The target is the transcriptional regulatory protein KdpE: MTRILVVDDDPHLLRALTIALTARGYQTNAVPDATTALQAAATHAPDLAVIDLGLPDLDGINIVESLRGWSTAPIIVLSARHDETAKINALDAGADDYVTKPFGMGELLARIRAALRRATPADEQPVITTAAFTVDLAAKRVTTAVGEVRLTPTEWHLLEILVRQPGRLVTQRQLLQEVWGPRYEKETNYLRVHLANLRRKLEPEPSQPRYLITEPGIGYRFTPDTPA

The starting binder is a nanobody (VHH): QLQLVESGGGLVQAGGSLRLSCTASGSTRGQGWFRQGPGKEREFVASISSDSGTTYYADSVKGRFTISRDNAKNTLYLQMNSLKSEDTAVYYCAAADLYFGRRREAHWGKGTRVTVSS

Here is the predicted structure of the unmutated complex.
């Protein structure tokens, strides 16, 4: 049974999350503070953690950093709509995604499912398929309905990072550091140009992308096709 | 690959003190101490964040144990005072330096044994 740790100091939200997640077959451990969360995670390792950033004294981000020091479980943070700095800091500390309050349970459940899929080790030669294109990671090849698409080494590296982690939000800083190195962490124009080129090559409508999605002010994600 | 080496364990009488050390082969983000007693599940003991010195302690050790770190030496410490027989366990340090998106591996030391005799 999949174990989910939920950390929030609002007892009404904890109860609501516990009921909803348990109804979907998850074993839910709902805790109100950082110390209890870290103890629970060490005693009964969760398969995924949901952590409210609204905890006092920066405990939300600190829990993310502390857990990531010894846990590989996916971490989804809950955040306020206008708290982009906290979202970015939590992602940089090791969170895998966020959900903005107020949220529908359907959105949270979708992100939980996506994060749990990413925690499973990928095959040595994975192939990622969408309705518009197919990415063969082993061959470093991308194809569309009309044939093979040529990518520059930089375009390939950006695509690879995004498609290896379907649904995961990757911050601008993370992408820049991974592809160009730490000296280039502020060069967001490089990123924007190369993502635009990828969209022209891979998206059915580059100006309204379906797969390579911008999260404004934060970063990018690869959104795969919804299962039928 | 990040490597962690614990030291400082041993046999000590109840009421005594020990100081554990954990030396990392490279820089780490948040770090923690954990323990596993005979026939018990692994238990959180203490953690420390990399940026603010924020610390967390299990209730069973709060007030008796102190976690600290020396970033220049890549070393994490656990000062254990007023030791009780219940503190008998193998103590592990854990850290991850998670490289974005590629690999999220927890790194654990091999542990150092602490035995508290009555």
């Amino acid at each position: 049974m999949t174990r989910i740790l939920v950390v929030d100091d609002d007892p009404h939200l904890l109860r609501a999350l516990t009921i909803a997640l348990t109804a979907r077959g998850y074993q839910t451990n709902a805790v109100p503070d950082a110390t209890t969360a870290l103890q629970a995670a060490a005693t009964h390792a969760p398969d995924l953690a949901v952590i409210d950033l609204g905890l006092p004294d920066l405990d939300g981000i600190n829990i993310v950093e502390s857990l990531r020091g010894w846990s590989t479980a996916p971490i989804i943070v809950l955040s306020a709509r206008h708290d982009e700095t906290a979202k970015i800091n939590a992602l940089d500390a090791g969170a895998d995604d966020y959900v903005t309050k107020p949220f529908g349970m359907g959105e949270l459940l979708a992100r939980i499912r996506a994060a749990l899929r990413r925690a499973t080790p990928a095959d040595e030669q994975p192939v990622i398929t969408t309705a518009a294109f197919t990415v063969d990671l082993a061959a470093k090849r991308v194809t569309t309905a009309v044939g093979e698409v040529r990518l520059t080494p930089t375009e390939w590296h950006l695509l690879e990072i995004l498609v290896r982690q379907p649904g995961r939000l990757v911050t601008q800083r993370q992408l820049l550091q991974e592809v160009w190195g730490p000296r280039y962490e502020k060069e967001t124009n490089y990123l924007r140009v190369h993502l635009a080129n990828l969209r022209r090559k891979l998206e059915p409508e580059p100006s309204q992308p379906r797969y390579l999605i911008t999260e404004p002010g934060i970063g990018y994600r690869f959104t795969p096709d919804t299962p039928a | 690959q990040l490597q962690l080496v614990e030291s400082g364990g041993g046999l000590v009488q109840a009421g005594g003190s020990l100081r554990l050390s954990c030396t990392a082969s490279g820089s780490t983000r948040g770090q923690g101490w954990f323990r596993q007693g005979p026939g018990k599940e692994r238990e959180f003991v203490a953690s420390i964040s990399s940026d603010s010195g924020t610390t967390y302690y299990a209730d069973s050790v709060k007030g008796r144990f102190t976690i600290s770190r020396d970033n220049a030496k890549n070393t994490l410490y656990l000062q254990m005072n007023s030791l009780k027989s219940e503190d008998t366990a193998v103590y592990y340090c854990a850290a991850a330096d998670l490289y974005f998106g590629r690999r999220r591996e927890a790194h654990w030391g091999k542990g150092t044994r602490v035995t508290v005799s009555s």

All structures and binding effects described here are computed, not measured. Numbering is sequential along each chain and follows no antibody scheme.

The site is mostly helical. Binder F34, F44, Y56 and W108 cover a surface that includes target L38, A42 and W70, with the acidic E65 nearby. The nanobody's long CDR3 loop reaches a second patch around target R168, Q174 and E178.

## Variant 1: S49R, S50T, A96L

In the starting design, binder S49 grazes target N62 and E65, S50 hydrogen-bonds to E65, and A96 rests against target R68 and G69. With all three replaced, computed binding goes down. No reliable pose emerges, so crowding by the larger side chains is only a possible cause.

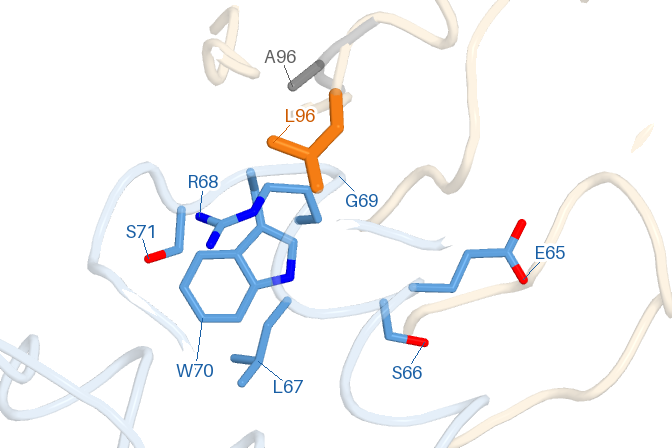
A96L is overlaid on the earlier pose, with the old side chain gray, the new one orange and target residues, including R68 and G69, blue. These views use one predicted model apiece and draw its polar contacts as dashes; only those that persist from model to model count as bonds in the text.

## Variant 2: A94V, A106Y

Both binder alanines lie against target W70. Enlarging them together gives a poorer predicted binder whose placement is uncertain, and neither replacement can be blamed alone.

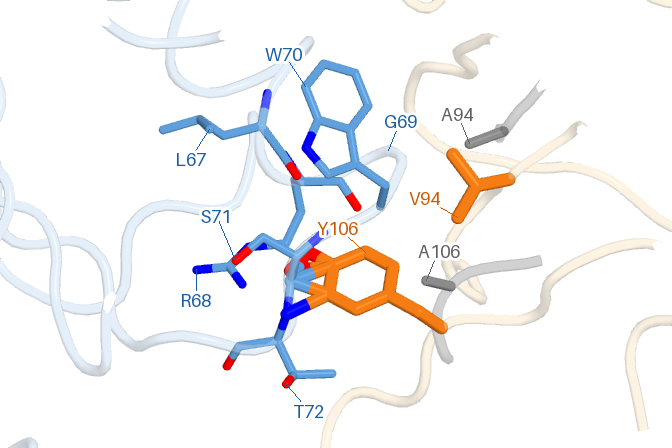
A94V and A106Y are shown near target G69, W70 and S71.

## Variant 3: A96W

Tryptophan replaces the alanine that meets target R68 and G69. The variant scores below the start and has no dependable pose. A bulky ring probably fits badly so close to the target helix.

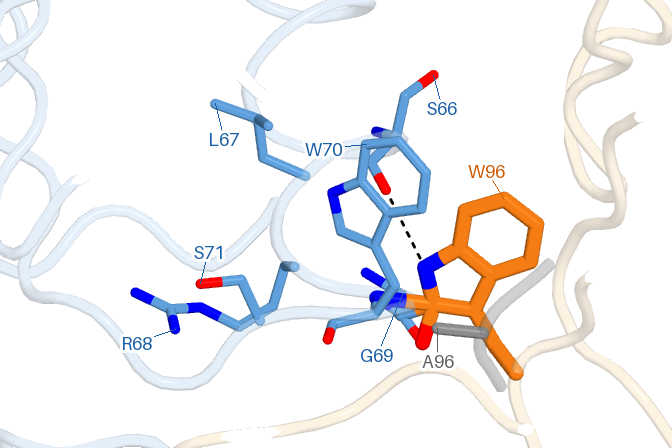
A96W is shown beside target R68, G69 and W70.

## Variant 4: S50A, A96G, R102Y

Binder S50 hydrogen-bonds to target E65, A96 touches target R68 and G69, and R102 has no consistent partner. Computed binding goes up sharply, making this the current lead.

A50 bonds to E65 through its backbone, G96 only brushes the helix, and Y102 lies against target R164 and Q165, while binder F100 leaves target I161. Tyrosine may suit an arginine neighbour better than another positive charge does, and glycine may ease the loop's fit, but their contributions cannot be separated.

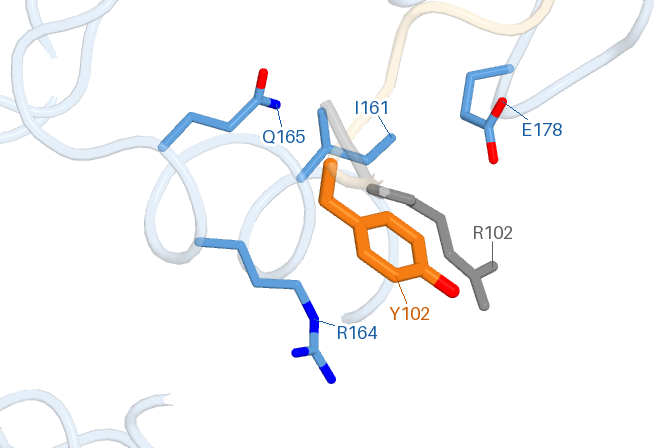
R102Y is shown with target I161, R164, Q165 and E178.

## Variant 5: A94Y

Binder A94 offers just a methyl group to target W70. The tyrosine variant scores above the current lead and takes its place.

Y94 contacts target S66, G69 and W70 and hydrogen-bonds to S66. A broad ring with a polar tip seems to outweigh the losses: hydrogen bonds from binder S47 and A95 to target S66 and G69, and the contact of binder Y102 with target R164.

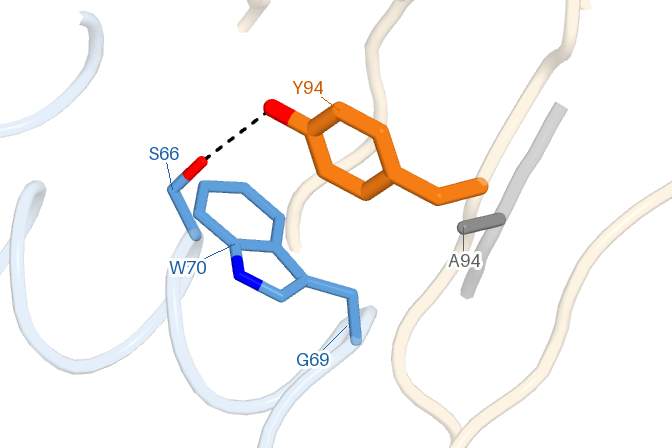
A94Y is shown with target S66, G69 and W70.

## Variant 6: Y56N

Binder Y56 spans target A34, L38, D59 and N62, hydrogen-bonding to the last two. With asparagine, the modelled interaction gets much weaker and the pose becomes uncertain. A short amide presumably cannot cover the nonpolar surface under the ring.

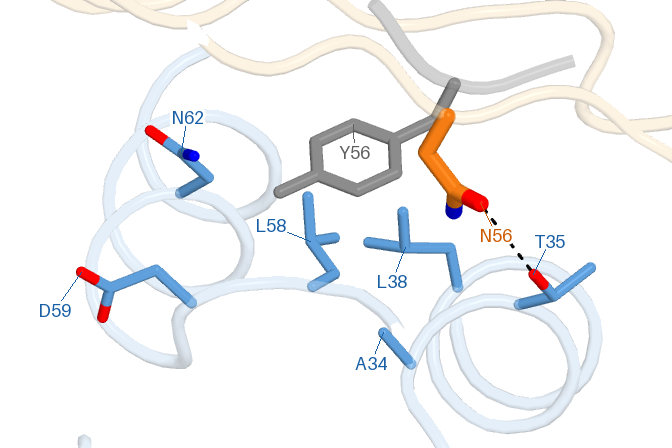
Y56N is shown among target A34, L38, D59 and N62.

## Variant 7: R29N, S47P

Binder R29 forms a salt bridge with target E65 and touches A93, though it sits near the target's positive R173. Binder S47 skims target L38 and S66. The pair of replacements is expected to hurt badly, and no trustworthy pose results. Losing the salt bridge could be responsible, as could proline distorting a framework strand.

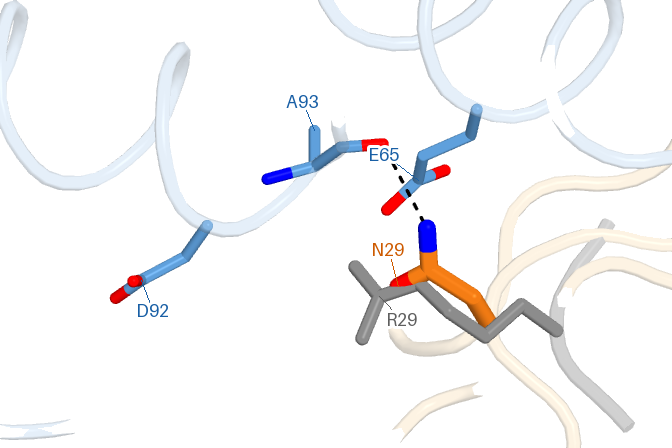
R29N is shown with target E65, D92 and A93.

## Variant 8: G30R

Binder G30 makes only slight contact with target E65. Arginine here gives a far poorer predicted binder.

R30 gains a salt bridge to E65 and contact with target G69, but the pose shifts. Binder R29 no longer lies against E65, and Y94 loses its bond to target S66. The new charge pair apparently costs more than it adds.

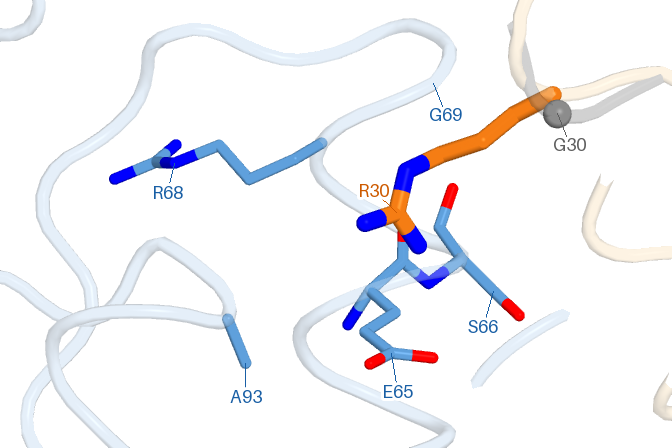
G30R is shown near target E65 and G69, with the two binders superimposed.

## Variant 9: A50S, G101L

Binder A50 holds target E65 by its backbone alone, and G101 scarcely reaches target Q165 and R168. The modelled interaction gets stronger, and both replacements join the current lead.

S50 adds a side-chain hydrogen bond to E65. L101 lies against target Q174 and E178 and makes a backbone hydrogen bond to R168, while binder F100 loses contact with E178. The hydroxyl, the added packing or both may explain the gain.

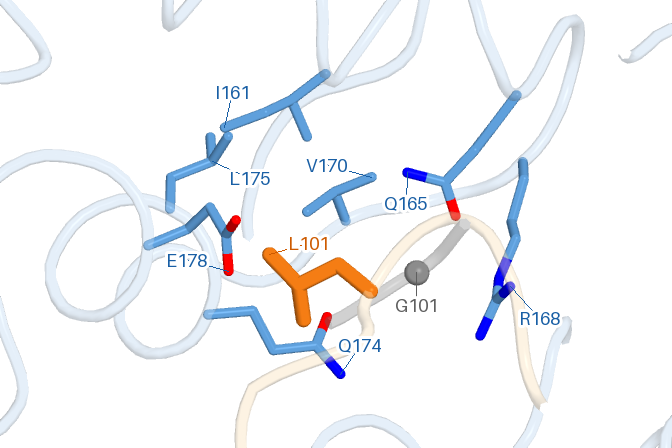
G101L is shown with target R168, Q174 and E178.

## Variant 10: S49R, Y94A

Binder S49 now rests on target N62, while Y94 bonds to target S66 and covers G69 and W70. This variant scores far below the current lead and cannot be placed reliably. Removing the ring and crowding position 49 are both plausible causes.

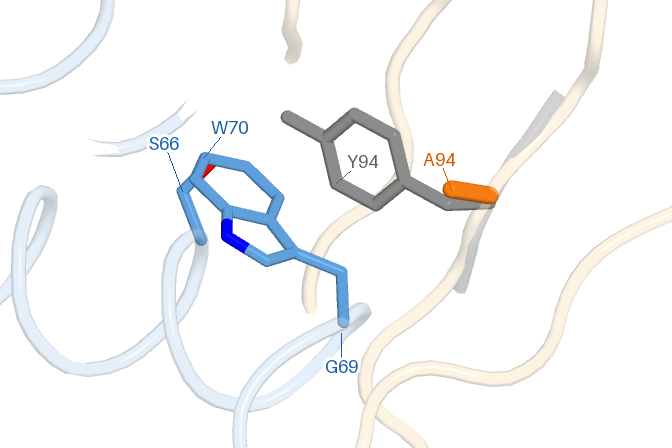
Y94A is overlaid on the earlier pose beside target S66, G69 and W70.

## Variant 11: R29Q, Y56F

Binder R29 pairs with target E65, and Y56 hydrogen-bonds to target D59 and N62. Computed binding goes down steeply.

Q29 bonds to the backbone of target D92 and A93 but makes no salt bridge. F56 still covers target A34 and L38, without the hydroxyl's bonds, and binder Y94 loses its bond to target S66. New bonds from binder S52 and T54 to N62 apparently do not compensate.

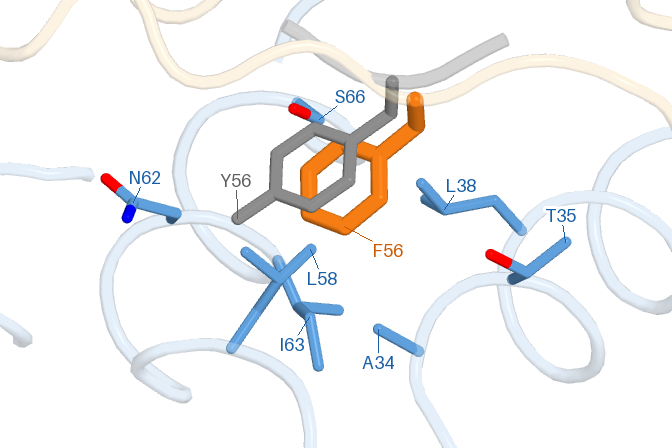
Y56F is shown with target A34, L38, N62 and S66.

## Variant 12: S49R, L101G, A106Q

Binder S49 touches target N62, L101 engages target R168, Q174 and E178, and A106 meets target W70. The result is a much poorer predicted binder with no settled pose. Lost leucine packing may contribute, as may the long polar side chains at two small positions.

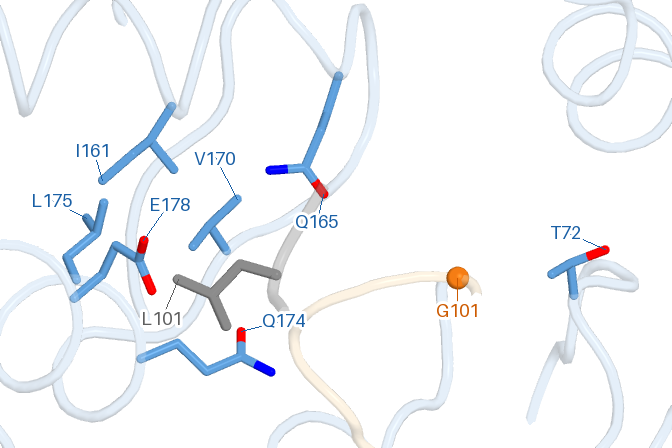
L101G is overlaid on the earlier pose near target V170, Q174 and E178.

## Variant 13: Y94A, G96L, Y102R

Binder Y94 engages target S66, G69 and W70, G96 grazes target R68 and G69, and Y102 contacts target R164 and Q165. The modelled interaction gets far weaker.

A94 keeps only W70, L96 rests on R68 and G69 with a backbone bond to G69, and R102 forms a salt bridge with target E178. Leucine can therefore fit at 96 in this setting, but the new contacts seem a poor trade for two aromatic rings.

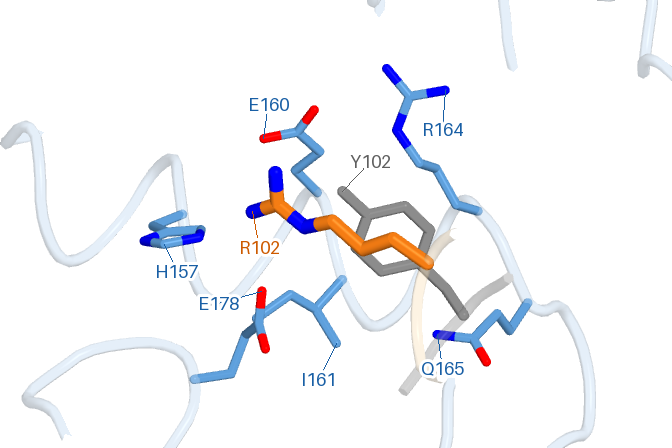
Y102R is shown with target R164, Q165 and E178.

## Variant 14: G30K, S50R, L101T

Binder G30 lies at the edge of target E65, S50 bonds to it twice, and L101 covers target Q174 and E178. Together the replacements are expected to hurt greatly. Without a credible pose, contacts cannot explain why, though two long side chains may overcrowd E65 despite their complementary charge.

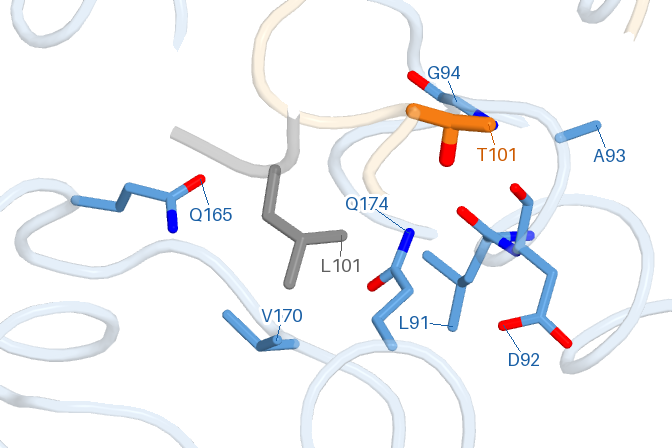
L101T is overlaid on the earlier pose near target Q165, V170 and Q174.

## Variant 15: Y94A

Only the tyrosine facing target S66, G69 and W70 is replaced. The variant scores far below the current lead.

A94 hardly reaches G69 and W70, and the S66 bond is gone, although binder A95 regains its backbone bond to G69. This single replacement supports the inference that the tyrosine itself is a major anchor.

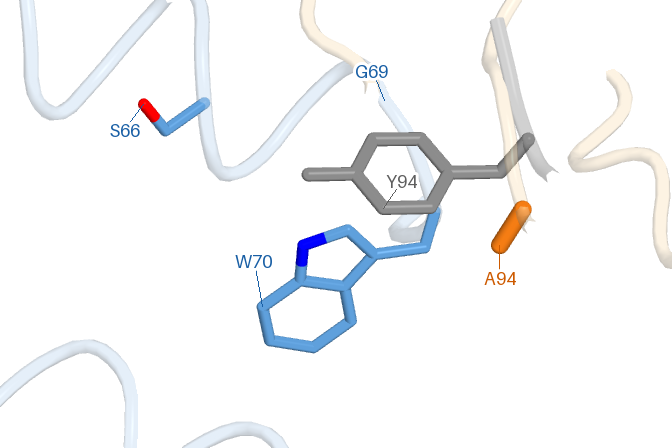
Y94A is shown with target S66, G69 and W70.

## Variant 16: S50D

Binder S50 hydrogen-bonds to target E65 through both backbone and side chain. With aspartate, computed binding goes down heavily and no reliable pose remains. The likely reason is that a hydrogen-bond donor gives way to a negative charge that repels the glutamate.

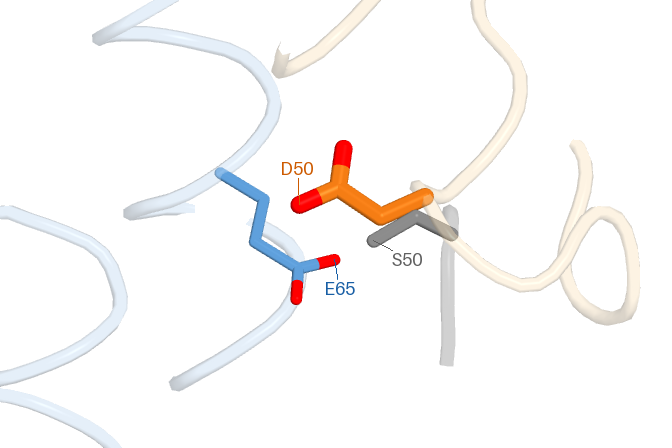
S50D is shown beside target E65.

## The resulting design

The best design is variant 9, a far better predicted binder than the start, with a confidently modelled interface. It carries A94Y, A96G, G101L and R102Y, and position 50 is serine again.

Its sequence is: QLQLVESGGGLVQAGGSLRLSCTASGSTRGQGWFRQGPGKEREFVASISSDSGTTYYADSVKGRFTISRDNAKNTLYLQMNSLKSEDTAVYYCYAGDLYFLYRREAHWGKGTRVTVSS

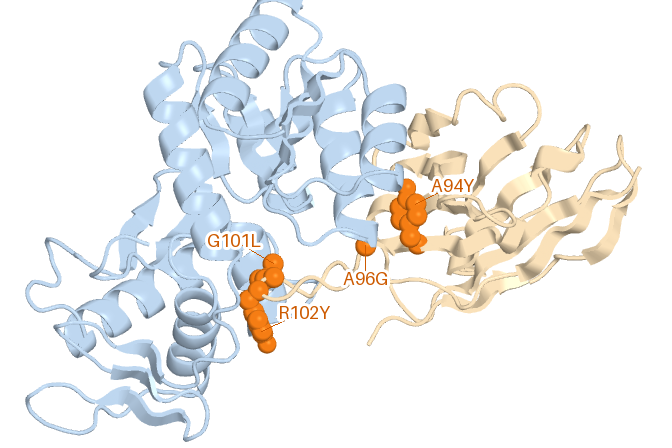
The whole complex is shown with the target pale blue, the binder pale orange and the side chains that differ from the start as orange spheres.

## What KdpE wants from a binder

The predictions most clearly favor two binder tyrosines that combine packing with hydrogen bonding: Y56 against target A34, L38, D59 and N62, and Y94 against target S66, G69 and W70. Binder F34, A106 and W108 complete the nonpolar cover around W70.

At target E65, they favor a salt bridge from binder R29 and a small neutral residue such as serine at 50. In CDR3, they favor glycine at 96, leucine at 101 against target Q174 and E178, and tyrosine at 102 against target R164 and Q165. These preferences rest mostly on combined replacements and are less certain.

The single replacements argue against arginine at binder position 30, an acid at 50, tryptophan at 96 and removing the ring at 56 or 94. Arginine at 49 is also suspect, though never tried alone. An added salt bridge is not expected to help when it comes at the expense of the contacts these anchors make.